A minibinder against a poly-beta-hydroxybutyrate-responsive repressor

The starting design was a 64-residue minibinder of three helices, modelled against the poly-beta-hydroxybutyrate-responsive repressor of Actinomycetes, or possibly one domain of it.

Target: MCGNEVRGMLRPFLLLLIHQRPDHGYELIERLADMGVADVEPGHAYRVLRSMERERLLTSSWVPSDSGPARRRYELTPEGLAELRARMSGLARFGTVLDSFLVLWKEHSELSRR

Starting binder: SEYEIAEKLALEAHGEVVENGSASIFVEGVKELSDDPEEMTMFLEILQKLVRKFLSLYDGENNQ

A model of the two together, with the target as the first chain:
Amino acid sequence: MCGNEVRGMLRPFLLLLIHQRPDHGYELIERLADMGVADVEPGHAYRVLRSMERERLLTSSWVPSDSGPARRRYELTPEGLAELRARMSGLARFGTVLDSFLVLWKEHSELSRR
Amino acid sequence: SEYEIAEKLALEAHGEVVENGSASIFVEGVKELSDDPEEMTMFLEILQKLVRKFLSLYDGENNQ
Repeated sequence: MCGNEVRGMLRPFLLLLIHQRPDHGYELIERLADMGVADVEPGHAYRVLRSMERERLLTSSWVPSDSGPARRRYELTPEGLAELRARMSGLARFGTVLDSFLVLWKEHSELSRR
Repeated sequence: SEYEIAEKLALEAHGEVVENGSASIFVEGVKELSDDPEEMTMFLEILQKLVRKFLSLYDGENNQ
């Protein structure tokens, strides 16, 4: 349903989730699904995370684990936080436009009511 | 027409959120689904809910 359509929005979503709590890649994918971004291909999510790390928006470190090999945990850099804030400001403006468009679209597409 | 209105709003939204990528998804979705009102409505509602969830989460962060 939403995999390919929301693929371009993974960057701000991942930045936000990491800001709330630094976390491992697999946990971030589960948290995306909890927010309604289901069916994200893990390979794609990992590529986005690595891309943001190359851009210095994230850093990562290995965290020891009692139940298996060490896992990579991601954190925002100051640049990543600035990027998150800019993207969320843009998302808020987009949300206002989307809300207005959806009202108009529903009224025009329901010709039987009018 | 509704499709002309949708296209104009999509272009304005593109200018507003180009740095987020969401405008591209919105514009492409409107172009591809403009002839299928039920699919268009479903797409827009899913996108709206997703946007609202993330904005709400972010606002919770700012209040701390």

The binder's third helix lay along a hydrophobic strip of the target that included F13, L16, L91, F94, L98 and L102, while the other two helices made contacts alongside. All structures and effects described here were computed, and none was measured. Each step was compared with the parent, the best design up to that point. Substitutions always refer to the binder.

The first step was A13H+N20D+F54M+L57A. A13 had grazed the target's V97, and N20 had hydrogen-bonded to the backbone of its R87. F54 had rested against target F13, L16, M35 and V37, and L57 against target L16, Q20 and M35. Predicted binding was essentially unchanged, and the parent was kept. H13 and M54 found nonpolar contacts, while D20 lost the hydrogen bond and A57 hardly reached the target, so gains and losses may have cancelled.

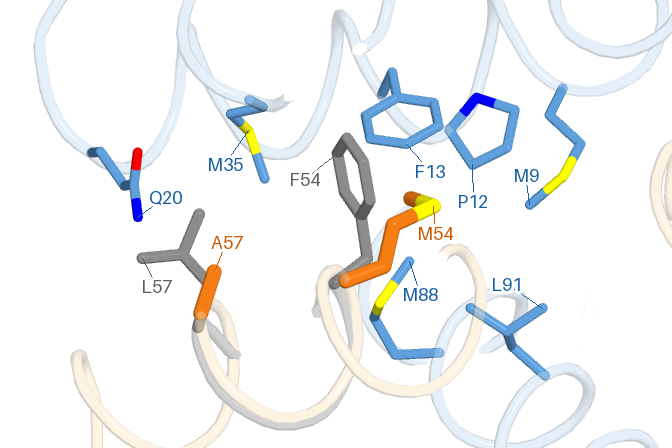
F54M and L57A near target P12, F13, Q20, M35 and L91, with old side chains gray, new ones orange and target residues blue. Each close-up shows one of several predicted models, with close polar atoms joined by dashes; some don't hold up in repeat predictions, and the text doesn't count them.

Next, F54M alone replaced the ring that had touched target F13, L16, M35 and V37. Predicted affinity stayed about level. The methionine met target P12, F13, M88 and L91, apparently trading one hydrophobic footing for another, and was not kept.

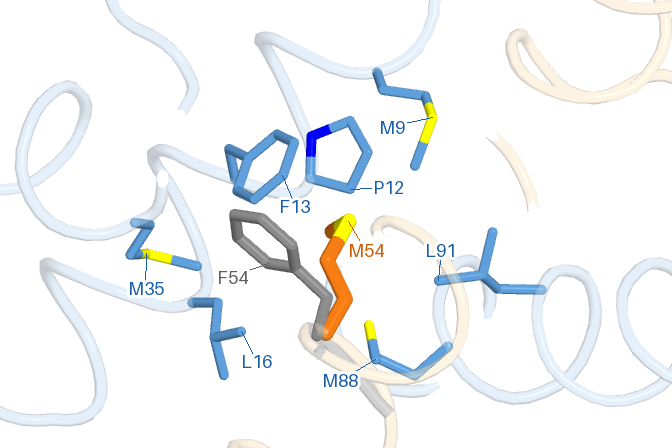
F54M among target P12, F13, L16, M35, M88 and L91.

L55F changed a leucine that had lain against the target's L91 and A92. It was predicted to destabilize the complex severely, leaving no reliable placement for the binder. A rigid ring probably did not fit the space that suited leucine.

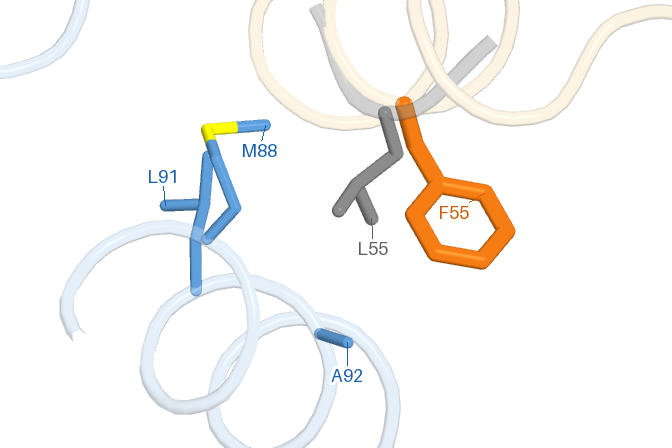
L55F, laid onto the parent's pose, beside target M88, L91 and A92.

A6K+F26L+L44Y+F54Q altered three binder residues that had touched target F101, along with F54 at target F13 and L16. Predicted binding was greatly reduced, and the binder's position became uncertain. Polar groups entering nonpolar contacts were a plausible cause, though no single substitution could be blamed.

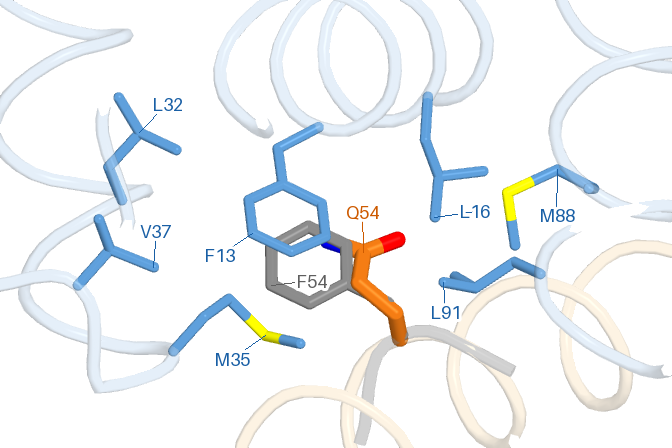
F54Q, laid onto the parent's pose, near target F13, L16, M35 and V37.

In E16K+N20I+L44Y+L57Y, E16 had formed a salt bridge with target R93, and N20 had bonded to target R87. L44 had touched target F101, L102 and W105, and L57 target L16, Q20 and M35. Predicted affinity decreased sharply, with no dependable model of the complex. Charge reversal beside an arginine, a lost hydrogen bond or crowding by the tyrosines could each have contributed.

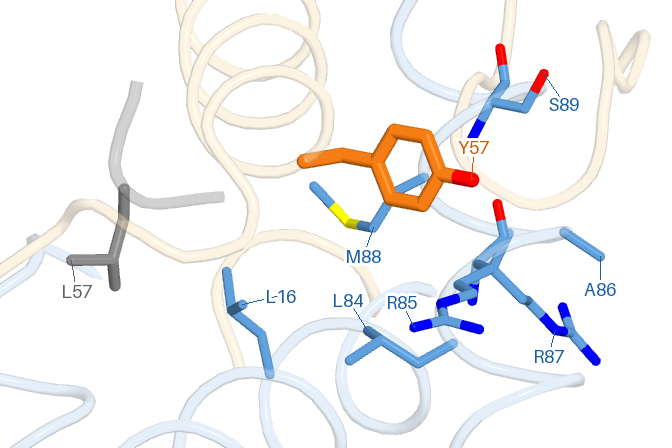
L57Y, laid onto the parent's pose, near target L16, L84 and M88.

G21Q added a side chain to a loop glycine that had only brushed the target's G8. It made little difference to predicted binding. The glutamine found no lasting partner, suggesting a position outside the working interface.

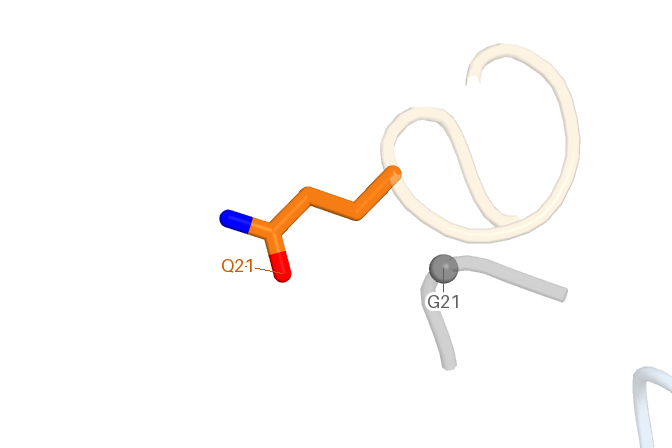
G21Q, with the old binder laid onto the new pose and no target residue near enough to draw.

K53D replaced a lysine that had leaned on target M35 and hydrogen-bonded to its backbone. The substitution was predicted to strengthen binding, and this design became the parent. The aspartate itself made no persistent contact. Instead the binder shifted, bringing its H14, V17 and V18 against target F13, L91 and P12, respectively. The benefit probably came from this reseating of the first helix.

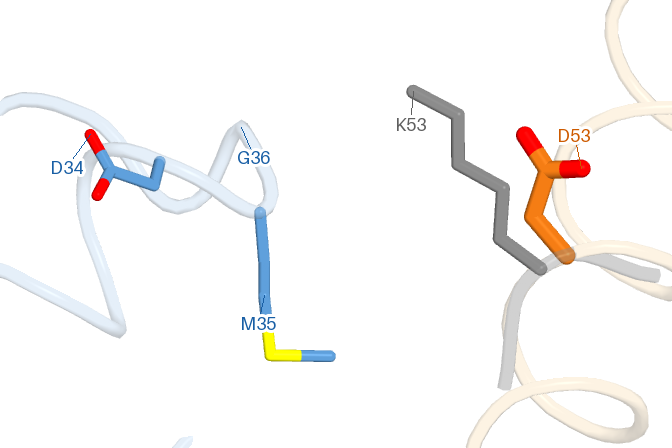
K53D beside target D34, M35 and G36.

The next step was E12Y+M40Y+L55E+Y58D. E12 had skimmed target M1, M40 had touched target W105, L55 had met target L91 and A92, and Y58 had covered target L16, H19, L84 and M88. The combination was predicted to weaken binding drastically and gave no trustworthy arrangement. Two carboxylates facing hydrophobic surface were likely culprits, since burying a charge strips away its water without compensation.

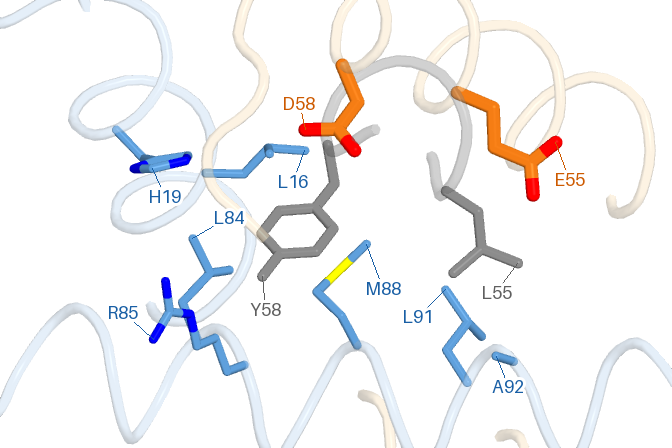
Y58D and L55E, laid onto the parent's pose, near target L16, L84, M88, L91 and A92.

E19Y+L47A+V51F+L55W changed E19, which had touched target G8 and made a backbone hydrogen bond with target R87, and three residues lining target L91, A92, F94 and L98. Predicted binding was much reduced, and the binder could not be placed with confidence. The alanine may have left a cavity while the rings crowded the strip, consistent with L55F.

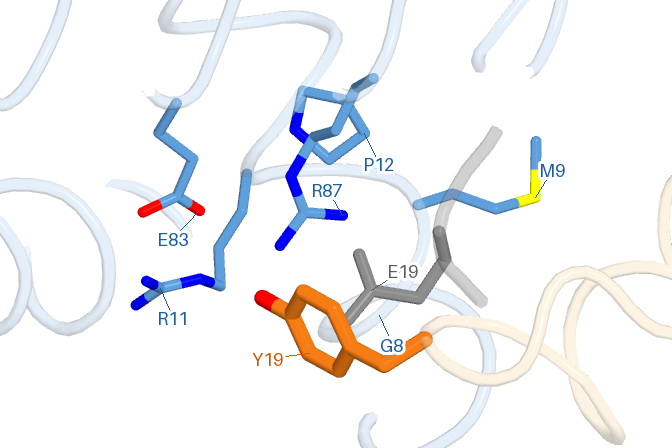
E19Y, laid onto the parent's pose, near target G8, M9, P12 and R87.

F26L alone shrank a second-helix residue that had spanned target F94, L98 and F101. Predicted affinity held roughly steady, and the parent stayed. Leucine retained only the F94 contact, so the ring's wider reach seemed dispensable here.

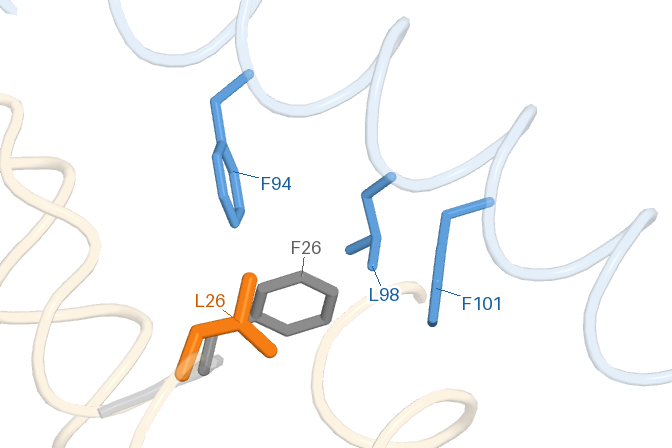
F26L facing target F94, L98 and F101.

N62Y altered a residue near the binder's C-terminus that had been in light contact with target H19. Predicted binding was about the same. The tyrosine only grazed target A92, G95, T96 and D99, probably burying too little surface to matter.

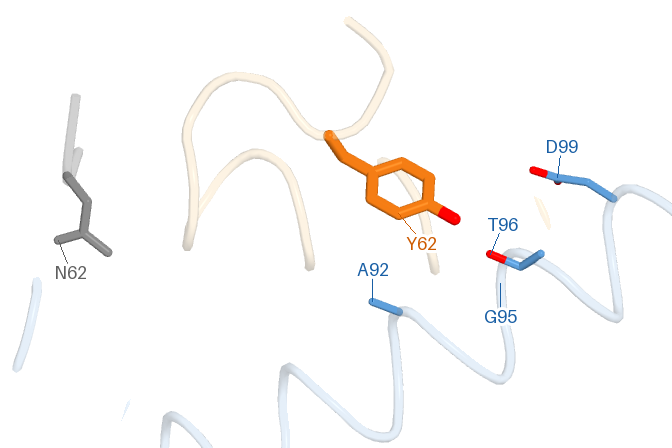
N62Y, with the old binder laid onto the new pose, near target A92, G95, T96 and D99.

F54M was then tried in the K53D parent, where the ring had touched target F13, L16, M35, M88 and L91. Predicted affinity increased, and the substitution was carried forward. Methionine met the same target residues as in its earlier, neutral test, P12, F13, M88 and L91, so these contacts did not explain the difference. Its flexibility may have suited the shifted pose.

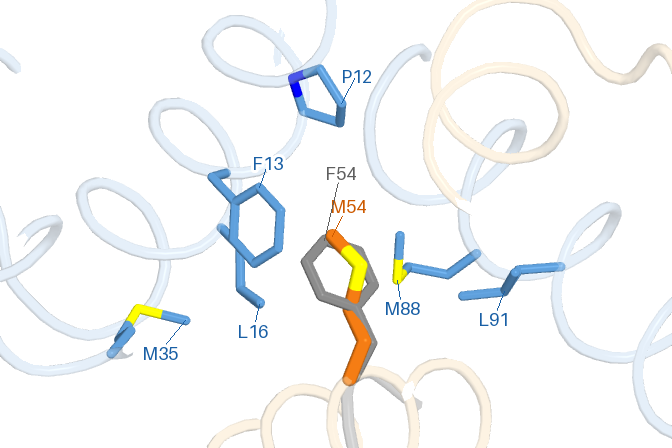
F54M amid target P12, F13, L16, M35, M88 and L91.

S34G removed a second-helix side chain that had no regular partner on the target. Predicted binding was effectively unchanged, as might be expected where glycine also stayed clear of the interface.

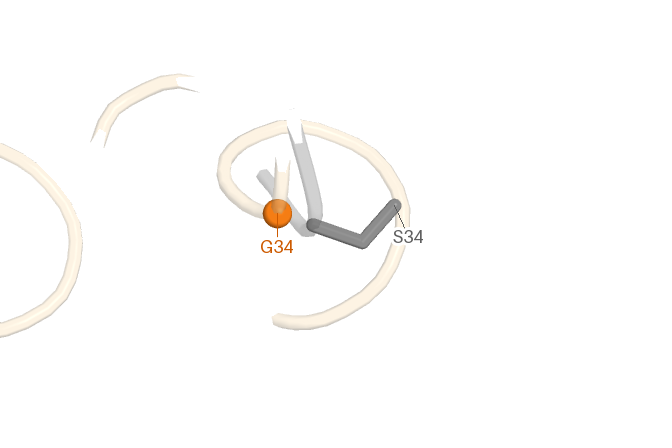
S34G, with no target residue near enough to draw.

E19V replaced the glutamate that had touched target G8 and shared a backbone hydrogen bond with target R87. It was predicted to destabilize the complex markedly. The hydrogen bond survived and valine rested against R87, but the binder moved, and its V17 and V18 lost their hold on target L91, with V18 also leaving P12. That displacement probably accounted for the loss.

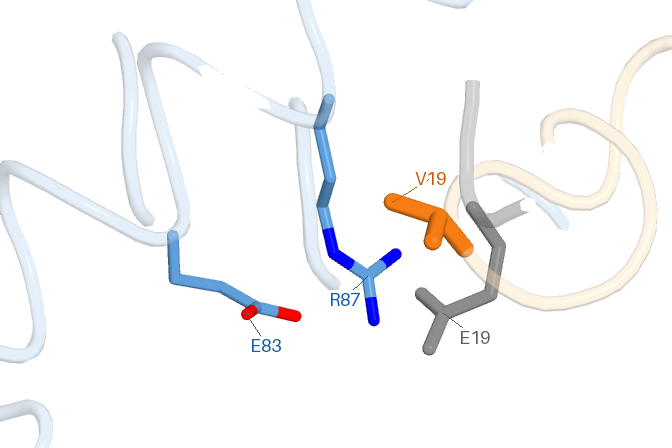
E19V, with the old binder laid onto the new pose, beside target E83 and R87.

In H14F+V18L+E19V+D53R, H14 had touched target M9, V18 target P12 and L91, and E19 target G8 and R87, while D53 had no steady partner. Predicted binding was improved, and all four substitutions entered the parent. F14 spread across target M9, F13 and L91, L18 met P12 and F13, and V19 met M9. Both L18 and V19 made backbone hydrogen bonds with target R87, and R53 restored the bond to the backbone of target M35. The larger hydrophobic neighbours may have held the first helix where valine could be accommodated, but no substitution could be credited individually.

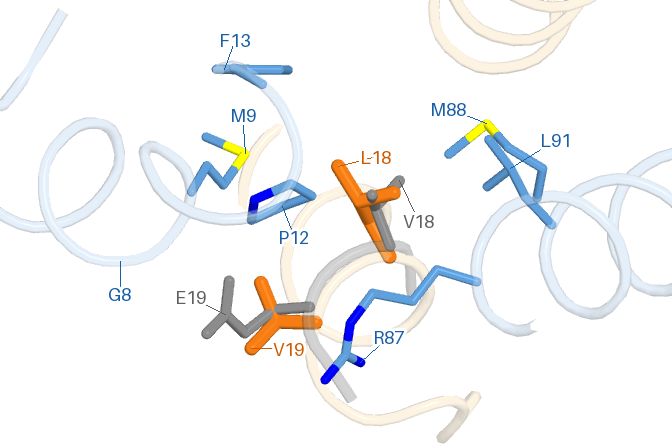
V18L and E19V near target G8, M9, P12, F13, R87 and L91.

V17P changed a first-helix valine that had sat against target L91 and F94. Predicted affinity decreased steeply. Proline made no lasting contact, the binder shifted, and its F14 and L18 lost several hydrophobic partners. Lacking an amide hydrogen, proline probably distorted the helix that presented them.

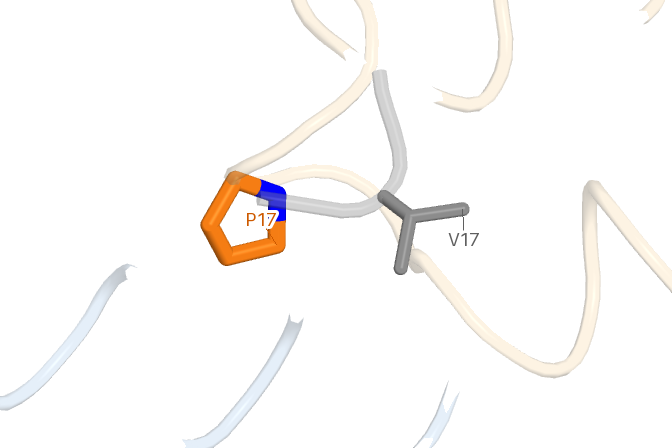
V17P, with the old binder laid onto the new pose and no target residue near enough to draw.

A23F enlarged a loop residue that had touched target F94. Predicted binding was little altered, and the parent was retained. The ring also reached target V97, but this added contact brought no evident benefit.

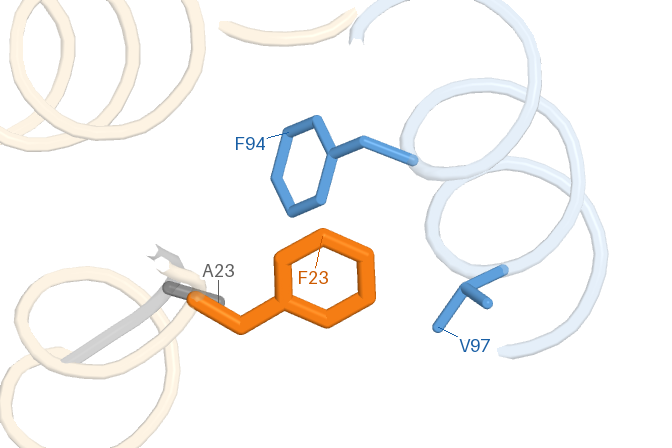
A23F beside target F94 and V97.

The best design therefore differed from the start by H14F+V18L+E19V+K53R+F54M. It was predicted to bind far more strongly, with a confidently modelled interface.

Final binder: SEYEIAEKLALEAFGEVLVNGSASIFVEGVKELSDDPEEMTMFLEILQKLVRRMLSLYDGENNQ

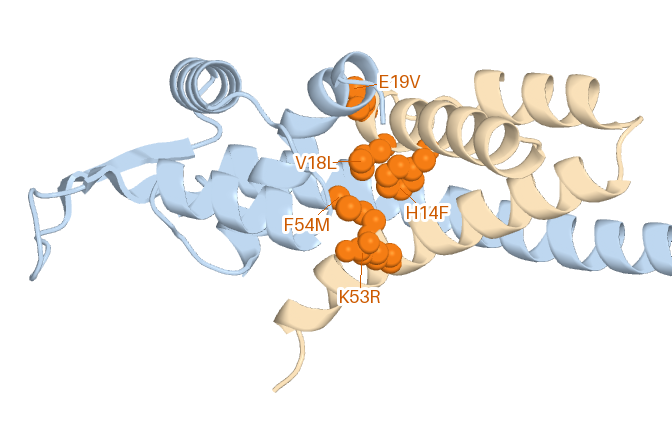
The final complex, with the target pale blue, the binder pale orange and side chains that differ from the start as orange spheres.

For this target, the predictions favored a long hydrophobic face. Binder L44, L47, V51, M54, L55 and Y58 covered the strip from target W105 to L16. Flexible methionine suited position 54 once the pose had shifted, and leucine suited position 55. On the first helix, the favored set was aromatic F14 with aliphatic V17, L18 and V19, against target M9, P12, F13, L91 and F94. Polar contacts bordered this face: binder E45 with target K106, Q48 and R52 with target D99, and R53 with the backbone of target M35. The first three were never varied, and position 53 also did well as aspartate.

The predictions disfavored a ring at binder position 55, proline at 17, valine at 19 without its accompanying substitutions, and combinations that put charge or extra bulk into the hydrophobic face. Single changes at 21, 23, 26, 34 and 62 offered little. Substitutions at 19 and 54 fared differently in different surroundings, so each was best judged together with its neighbours and the pose they supported.